# Side-chain replacements in a minibinder against a Lar family protein

The target was a restriction alleviation protein of the Lar family from Simiduia, possibly a single domain of it. Its binding site combined a largely nonpolar helix face with neighbouring strands and loops that offered exposed backbone for hydrogen bonding.

Target sequence: MAASLSPCPYCHSEQLHFVHHLLTHAVCCEHCGACGPSQRDMDDAVNLWNIVAQCQLGQRSPALEQAG

Starting minibinder, 88 residues: SMRVRARTRLIGKDGEPLTPSKEELEWMRRVAREALPEAVRLIMKGESPPAFEKVHNGKKYRIIPMHKFDEERNEISITFFFQIIQLN

In silico complex, binder last:
């Protein structure tokens, strides 16, 4: 199953894309330009992006529990 | 001529935002201050800064940097948002 990307934590846009540099990947928002951390594993870049997005929505760590 | 700003948030292990103590806030500011030069260097190369870990007062934290460029009144600035997540 392809990993789902949470909307941008700053502008709530779903217009997200990956930025690749050498062997690293980051999630970025096309609408406001916010970018997450670069990671070697694309799944890690997605996970860190989703953790930040979920925390800003004030939800009790469903993503943190799943990553567990 | 580009303006650089940093912001920090402390997040508990269940994902809720926490209000840091004075000592914690001073530490968080040091984490951001120490991370900024490399973060800026990476940004200038077109790369986003990676997540990293820190230990403070016996607790482990994951630092997840986010960044955003803003253009206001013909000024370009970058803001780094360091999410500091308690792991234990």
């Amino acid at each position: 199953m392809a990993a789902s990307l949470s909307p941008c934590p700053y502008c709530h846009s779903e217009q997200l894309h990956f930025v690749h540099h050498l062997l690293t990947h980051a999630v970025c928002c096309e609408h406001c330009g916010a970018c997450g951390p670069s990671q070697r594993d694309m799944d890690d870049a997605v996970n860190l992006w989703n953790i930040v997005a979920q925390c800003q929505l004030g939800q009790r760590s469903p993503a943190l529990e799943q990553a567990g | 001529s580009m303006r650089v700003r940093a912001r920090t948030r402390l997040i508990g292990k269940d994902g809720e935002p926490l209000t840091p103590s004075k000592e914690e806030l001073e530490w968080m500011r040091r984490v951001a201050r120490e991370a900024l030069p490399e973060a800026v260097r990476l940004i200038m190369k077109g790369e986003s800064p990676p997540a990293f870990e820190k230990v403070h007062n016996g607790k482990k934290y994951r630092i997840i940097p986010m960044h955003k460029f803003d253009e206001e009144r013909n000024e370009i600035s970058i803001t780094f948002f360091f999410q500091i997540i308690q792991l234990n």

All structures and effects described here were predicted, and none was measured.

In the starting design, the binder's third strand laid I64, P65, M66, H67 and K68 across the site. A binder loop carrying E47, S48 and P49 met target H21 and G36 to S38, while the first and fourth strands reached the target helix. Each mutant was made from the best design so far and compared with it.

## The third strand and its flanking contacts

The first mutant combined M66W and F81L. Binder M66 had rested against target Y10, C35, G36, W49 and V52, and F81, on the fourth strand, against target Y10. Predicted binding was essentially unchanged, and neither replacement was kept. In a shifted pose, W66 traded target G36 for P9 and A34, L81 met target V52 and C55, and binder M2, V4 and A6 paired their backbone with the target's C-terminal tail. A larger nonpolar residue apparently could fit at position 66, at least beside the smaller leucine.

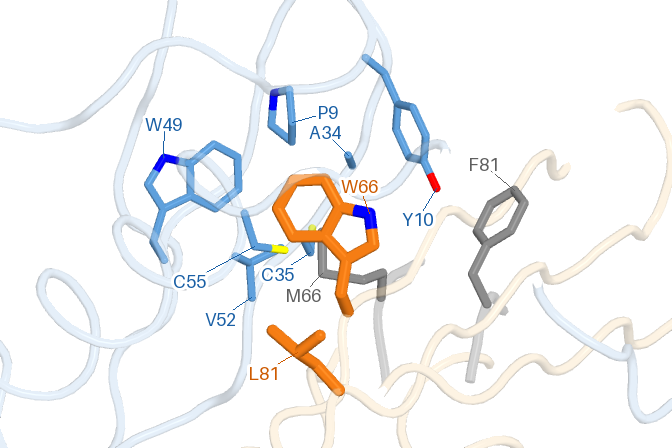
M66W and F81L near target Y10, W49, V52 and C55, with old side chains gray, new ones orange and target residues blue. In every panel, a dashed line is a polar contact in that particular model; only those that persist from model to model count as bonds in the text.

S48R was next paired with M66L. The loop serine had hydrogen-bonded to target G36 and S38 and touched P37, while the methionine lay against target Y10 and W49. The pair was predicted to weaken binding greatly. No reliable pose emerged; branched leucine may have fitted less well than flexible methionine, but its effect was not isolated.

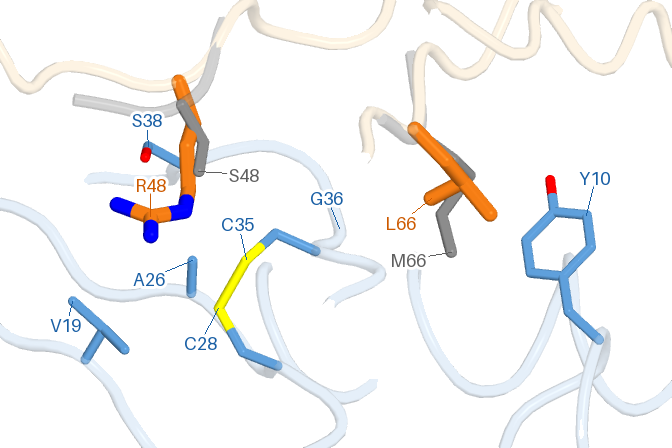
M66L and S48R with target Y10, V19, C28, C35 and S38.

P49I and M66W replaced the same methionine and the loop proline, whose backbone had bonded to that of target S38. Predicted binding fell steeply, and the binder could not be placed with confidence. Because tryptophan had been tolerated earlier, loss of proline's rigidity was a plausible cause, although W66 may also have needed the accompanying F81L.

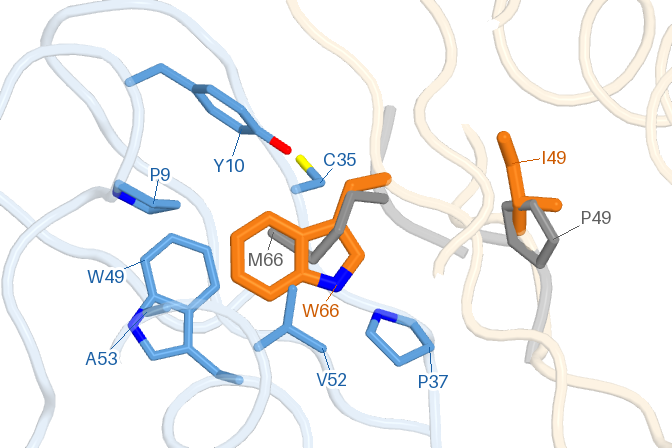
M66W and P49I with target Y10, P37, W49 and V52.

I11V shortened a first-strand residue touching target C55, and F81Y added a hydroxyl to the ring beside target Y10. This mutant was predicted to weaken binding. Both new residues kept the same partners, so the contacts did not explain the loss.

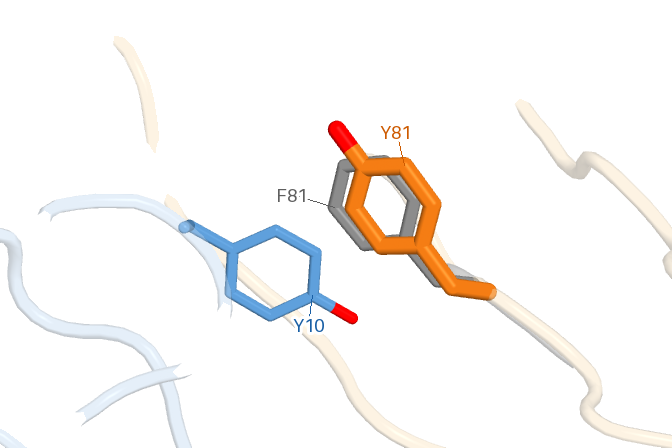
F81Y beside target Y10.

## The loop at positions 47 to 49 and the periphery

S48R returned with T79V, replacing the serine that bonded to target G36 and a fourth-strand threonine with no lasting target contact. Together they were predicted to strengthen binding, and the mutant became the best design so far. R48 lay against target V19, C28 and C35, while V79 stayed off the target; binder M66 lost target C35, and K68 lost target C32. Arginine's long aliphatic stem probably suited this nonpolar patch, though valine may have helped by favoring the strand conformation.

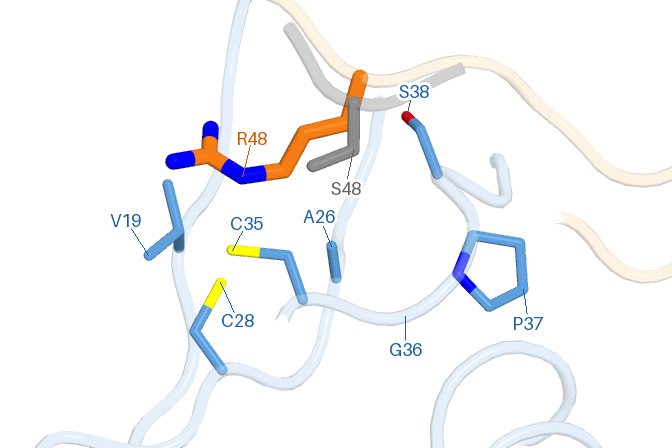
S48R among target V19, C28, C35, G36 and S38.

On this new background, P49I and M66W were tried again. The proline had still bonded to the backbone of target S38, and the methionine had touched target Y10, G36, W49 and V52. A large weakening was again predicted, with no dependable pose. The two retained replacements evidently could not compensate for this pair.

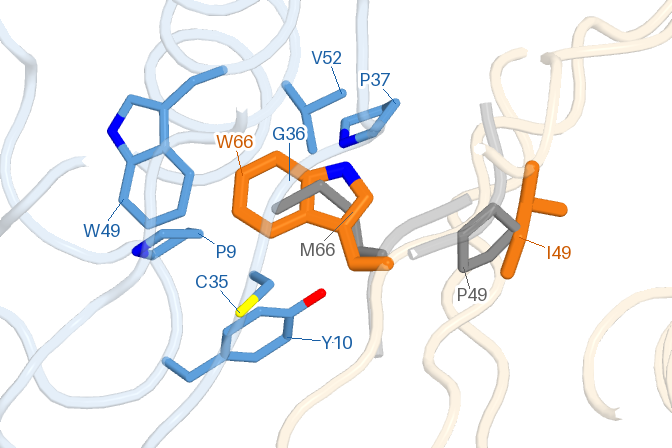
M66W and P49I with target Y10, G36, P37 and W49.

T19N, in a binder loop, and L25I, in its first helix, altered residues that made no consistent contact with the target. Binding was predicted to stay about the same, and the mutant was set aside. Neither new side chain engaged the target, which likely explained why these conservative replacements mattered little.

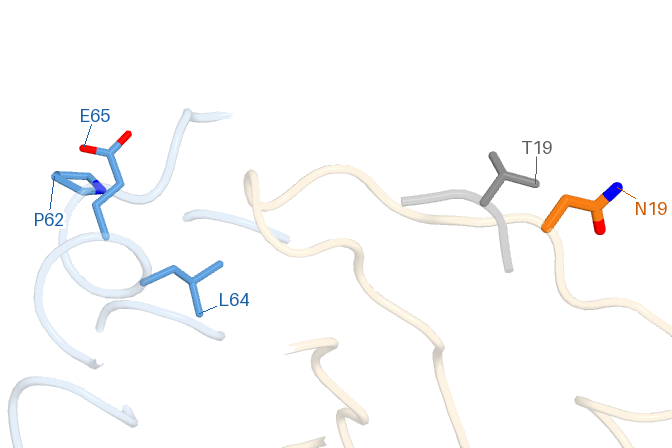
T19N with target P62, L64 and E65.

## Contacts around the target helix and H21

R62Q and I64F both fell on the third strand. R62 had only grazed target L48, whereas I64 had nestled among target P37, L48 and V52. The replacements were predicted to weaken binding severely. The complex was too uncertain to assign contacts, but a rigid phenyl ring may have been too bulky for the space that isoleucine filled.

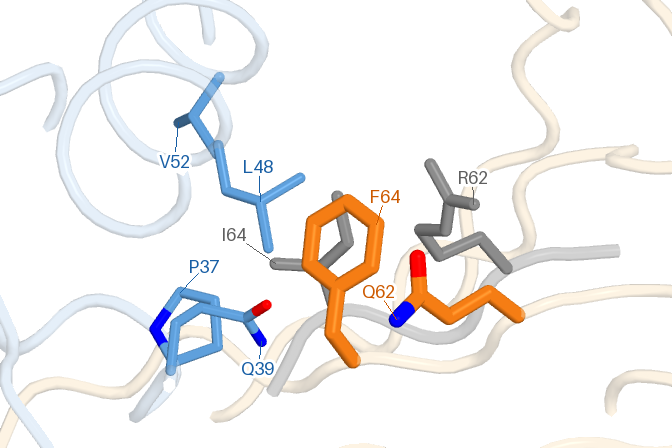
I64F and R62Q with target P37, Q39, L48 and V52.

T8I changed a first-strand residue without a regular target partner, and E47Y changed the loop glutamate resting on target H21. Weaker binding was predicted. Y47 hydrogen-bonded to target H21 and also touched L22, and I8 brushed target A63. Meanwhile, binder R48 moved from target V19 and C28 to A26 and S38. Displacing the arginine may have cost more than the tyrosine added.

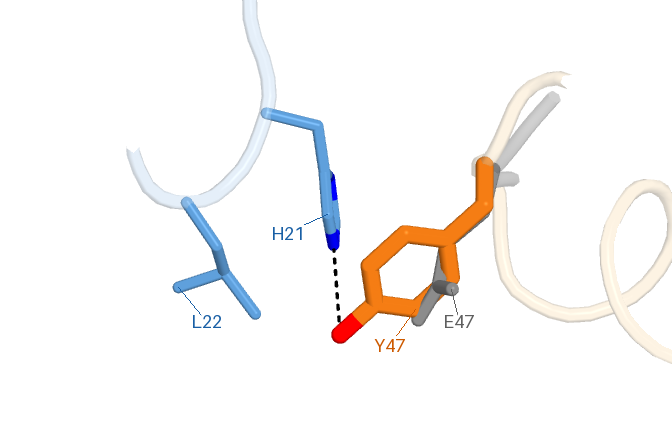
E47Y beside target H21 and L22.

L18H, at a loop position with no steady hold on the target, accompanied I64F, at the isoleucine contacting target P37, L48 and V52. Predicted binding dropped sharply, and no trustworthy arrangement was found. I64F had now fared poorly with different partners, which supported a size limit at position 64 without proving it.

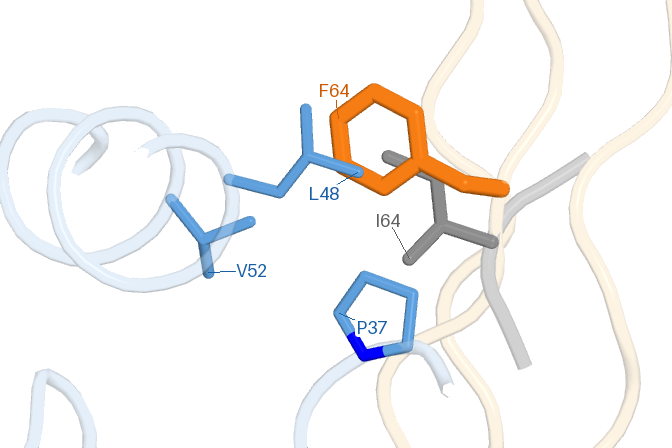
I64F among target P37, L48 and V52.

## Backbone pairing with target S38 and C35

P49L replaced the proline paired with target S38, and A51S added a hydroxyl to a loop residue lightly touching target P37, S38, Q39 and L48. The mutant was predicted to bind far more weakly. Its pose was unresolved, as in every mutant lacking P49, suggesting that the proline ring held the loop in shape for its backbone hydrogen bond.

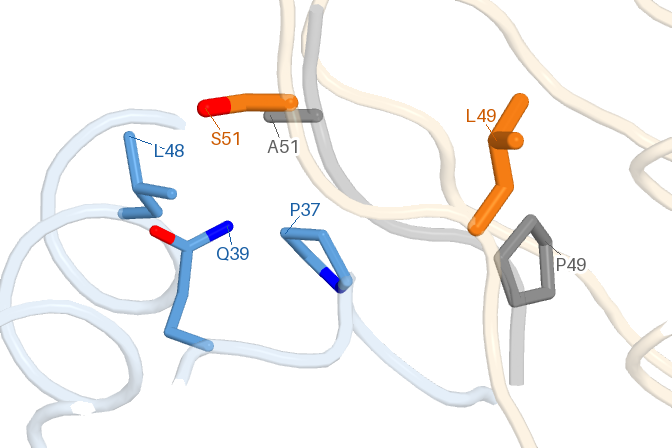
A51S and P49L with target P37, Q39 and L48.

H67L was combined with Q83K. H67 had lain against target C35 and shared a backbone hydrogen bond with it, while Q83, on the fourth strand, had touched target V52. These replacements were predicted to weaken binding greatly, and they yielded no credible pose. Leucine could in principle make the same backbone bond, so the cause may have been its different shape or lysine's charge beside a nonpolar surface.

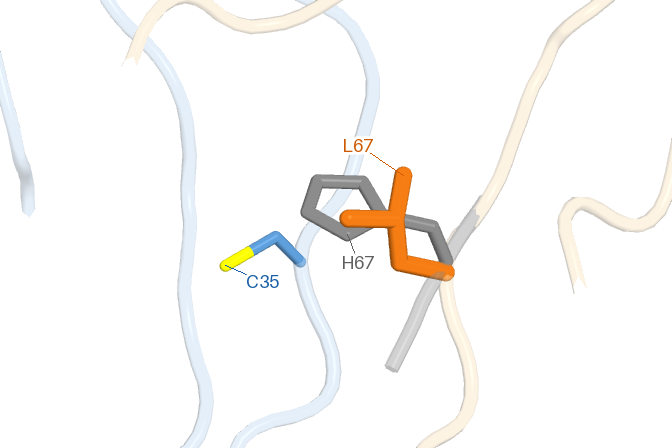
H67L beside target C35, with the mutant overlaid on the earlier design's pose.

## The patch at target V19, C28 and C35

P17L altered a loop proline that skimmed target Q59, and R48T shortened the residue covering target V19, C28 and C35. A large loss of binding was predicted. The pose shifted, with L17 against target Q59 and T48 against target A26, P37 and S38. Threonine was probably too short to span arginine's patch, although losing P17 could also have contributed.

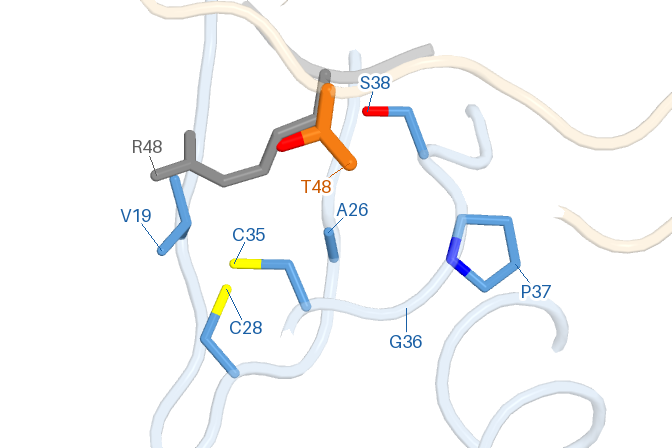
R48T with target V19, A26, C28, C35, P37 and S38.

R48W and M66I replaced the arginine on that patch and the methionine against target Y10, G36, W49 and V52. Binding was predicted to weaken drastically, and the binder's position could not be established. Both mutants with a branched aliphatic residue at position 66 had fared badly, hinting at a shape mismatch, but the bulky tryptophan at 48 was another possible cause.

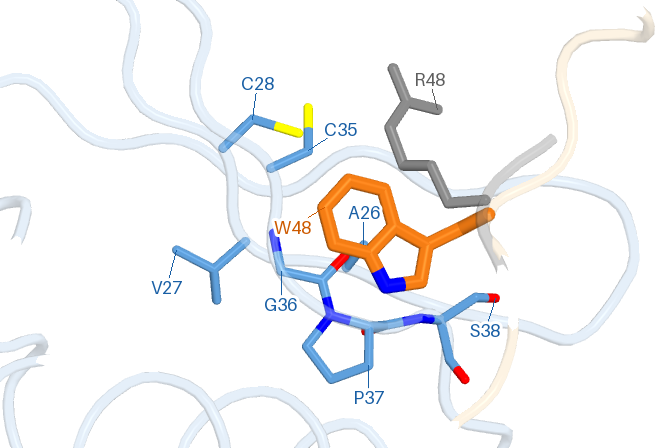
R48W near target A26, C28, C35 and S38, with the mutant superimposed on the earlier design's pose.

## The strands surrounding the central contact

R9E reversed the charge of a first-strand residue in glancing contact with target C55, Q56 and Q59, while F81Y changed the ring on target Y10. The pair was predicted to weaken binding substantially, leaving no well-defined complex. Tyrosine's hydroxyl may have been unwelcome in both mutants that carried it, and glutamate lacked arginine's reach and hydrogen-bond donors.

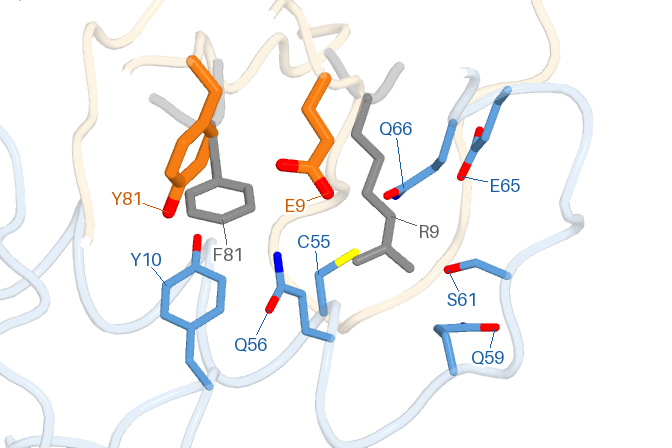
R9E and F81Y near target Y10, C55, Q56 and Q59, with the mutant laid over the earlier design's pose.

V55T, on the binder's second strand, and F82I, on its fourth, changed residues with no persistent target contact. They were predicted to strengthen binding and were carried forward. Neither new residue engaged the target, but the pose shifted: binder P17 settled on target C55, R62 on target L48 and M66 on target P9. In exchange, M66 left target G36, F81 left target Y10 and Q83 left target V52. The benefit was presumably indirect, perhaps through repacking of the binder's sheet, and could not be assigned to either replacement.

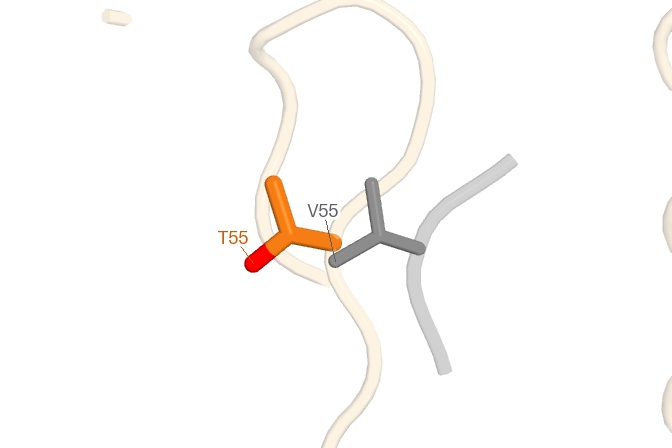
V55T, with no target residue close enough to be drawn.

## The interface as a whole

The best design overall carried S48R, V55T, T79V and F82I. It was predicted to bind much more strongly than the starting design, and its interface was modelled with confidence.

Final sequence: SMRVRARTRLIGKDGEPLTPSKEELEWMRRVAREALPEAVRLIMKGERPPAFEKTHNGKKYRIIPMHKFDEERNEISIVFFIQIIQLN

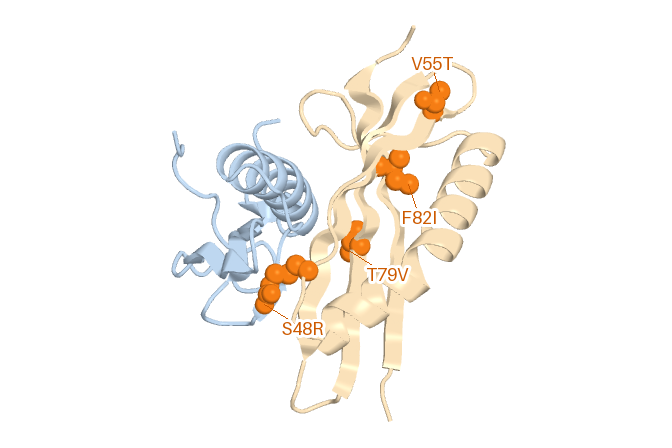
The final complex, with the target pale blue, the binder pale orange and side chains that differ from the start as orange spheres.

The predictions favored a nonpolar centre on the binder's third strand: a medium-sized aliphatic residue, I64, among target P37, L48 and V52, then P65 on target P37, and flexible M66 against target P9, Y10, W49 and V52. Backbone hydrogen bonds joined binder H67 to target C35 and binder P49 to target S38. At binder position 48 they favored arginine's long side chain, which ended on target V19 and C35. Along the target helix, binder R9 hydrogen-bonded to target Q56 and Q59, and nonpolar F81 rested on target V52 and Q56.

The predictions disfavored mutants that removed P49 or placed phenylalanine at binder position 64, leucine or isoleucine at 66, threonine or tryptophan at 48, tyrosine at 47 or 81, leucine at 67 or glutamate at 9. Because replacements came in pairs, each of these preferences remained an inference. Added contacts did not reliably help, and both predicted gains came from mutants that preserved the central residues and adjusted their surroundings.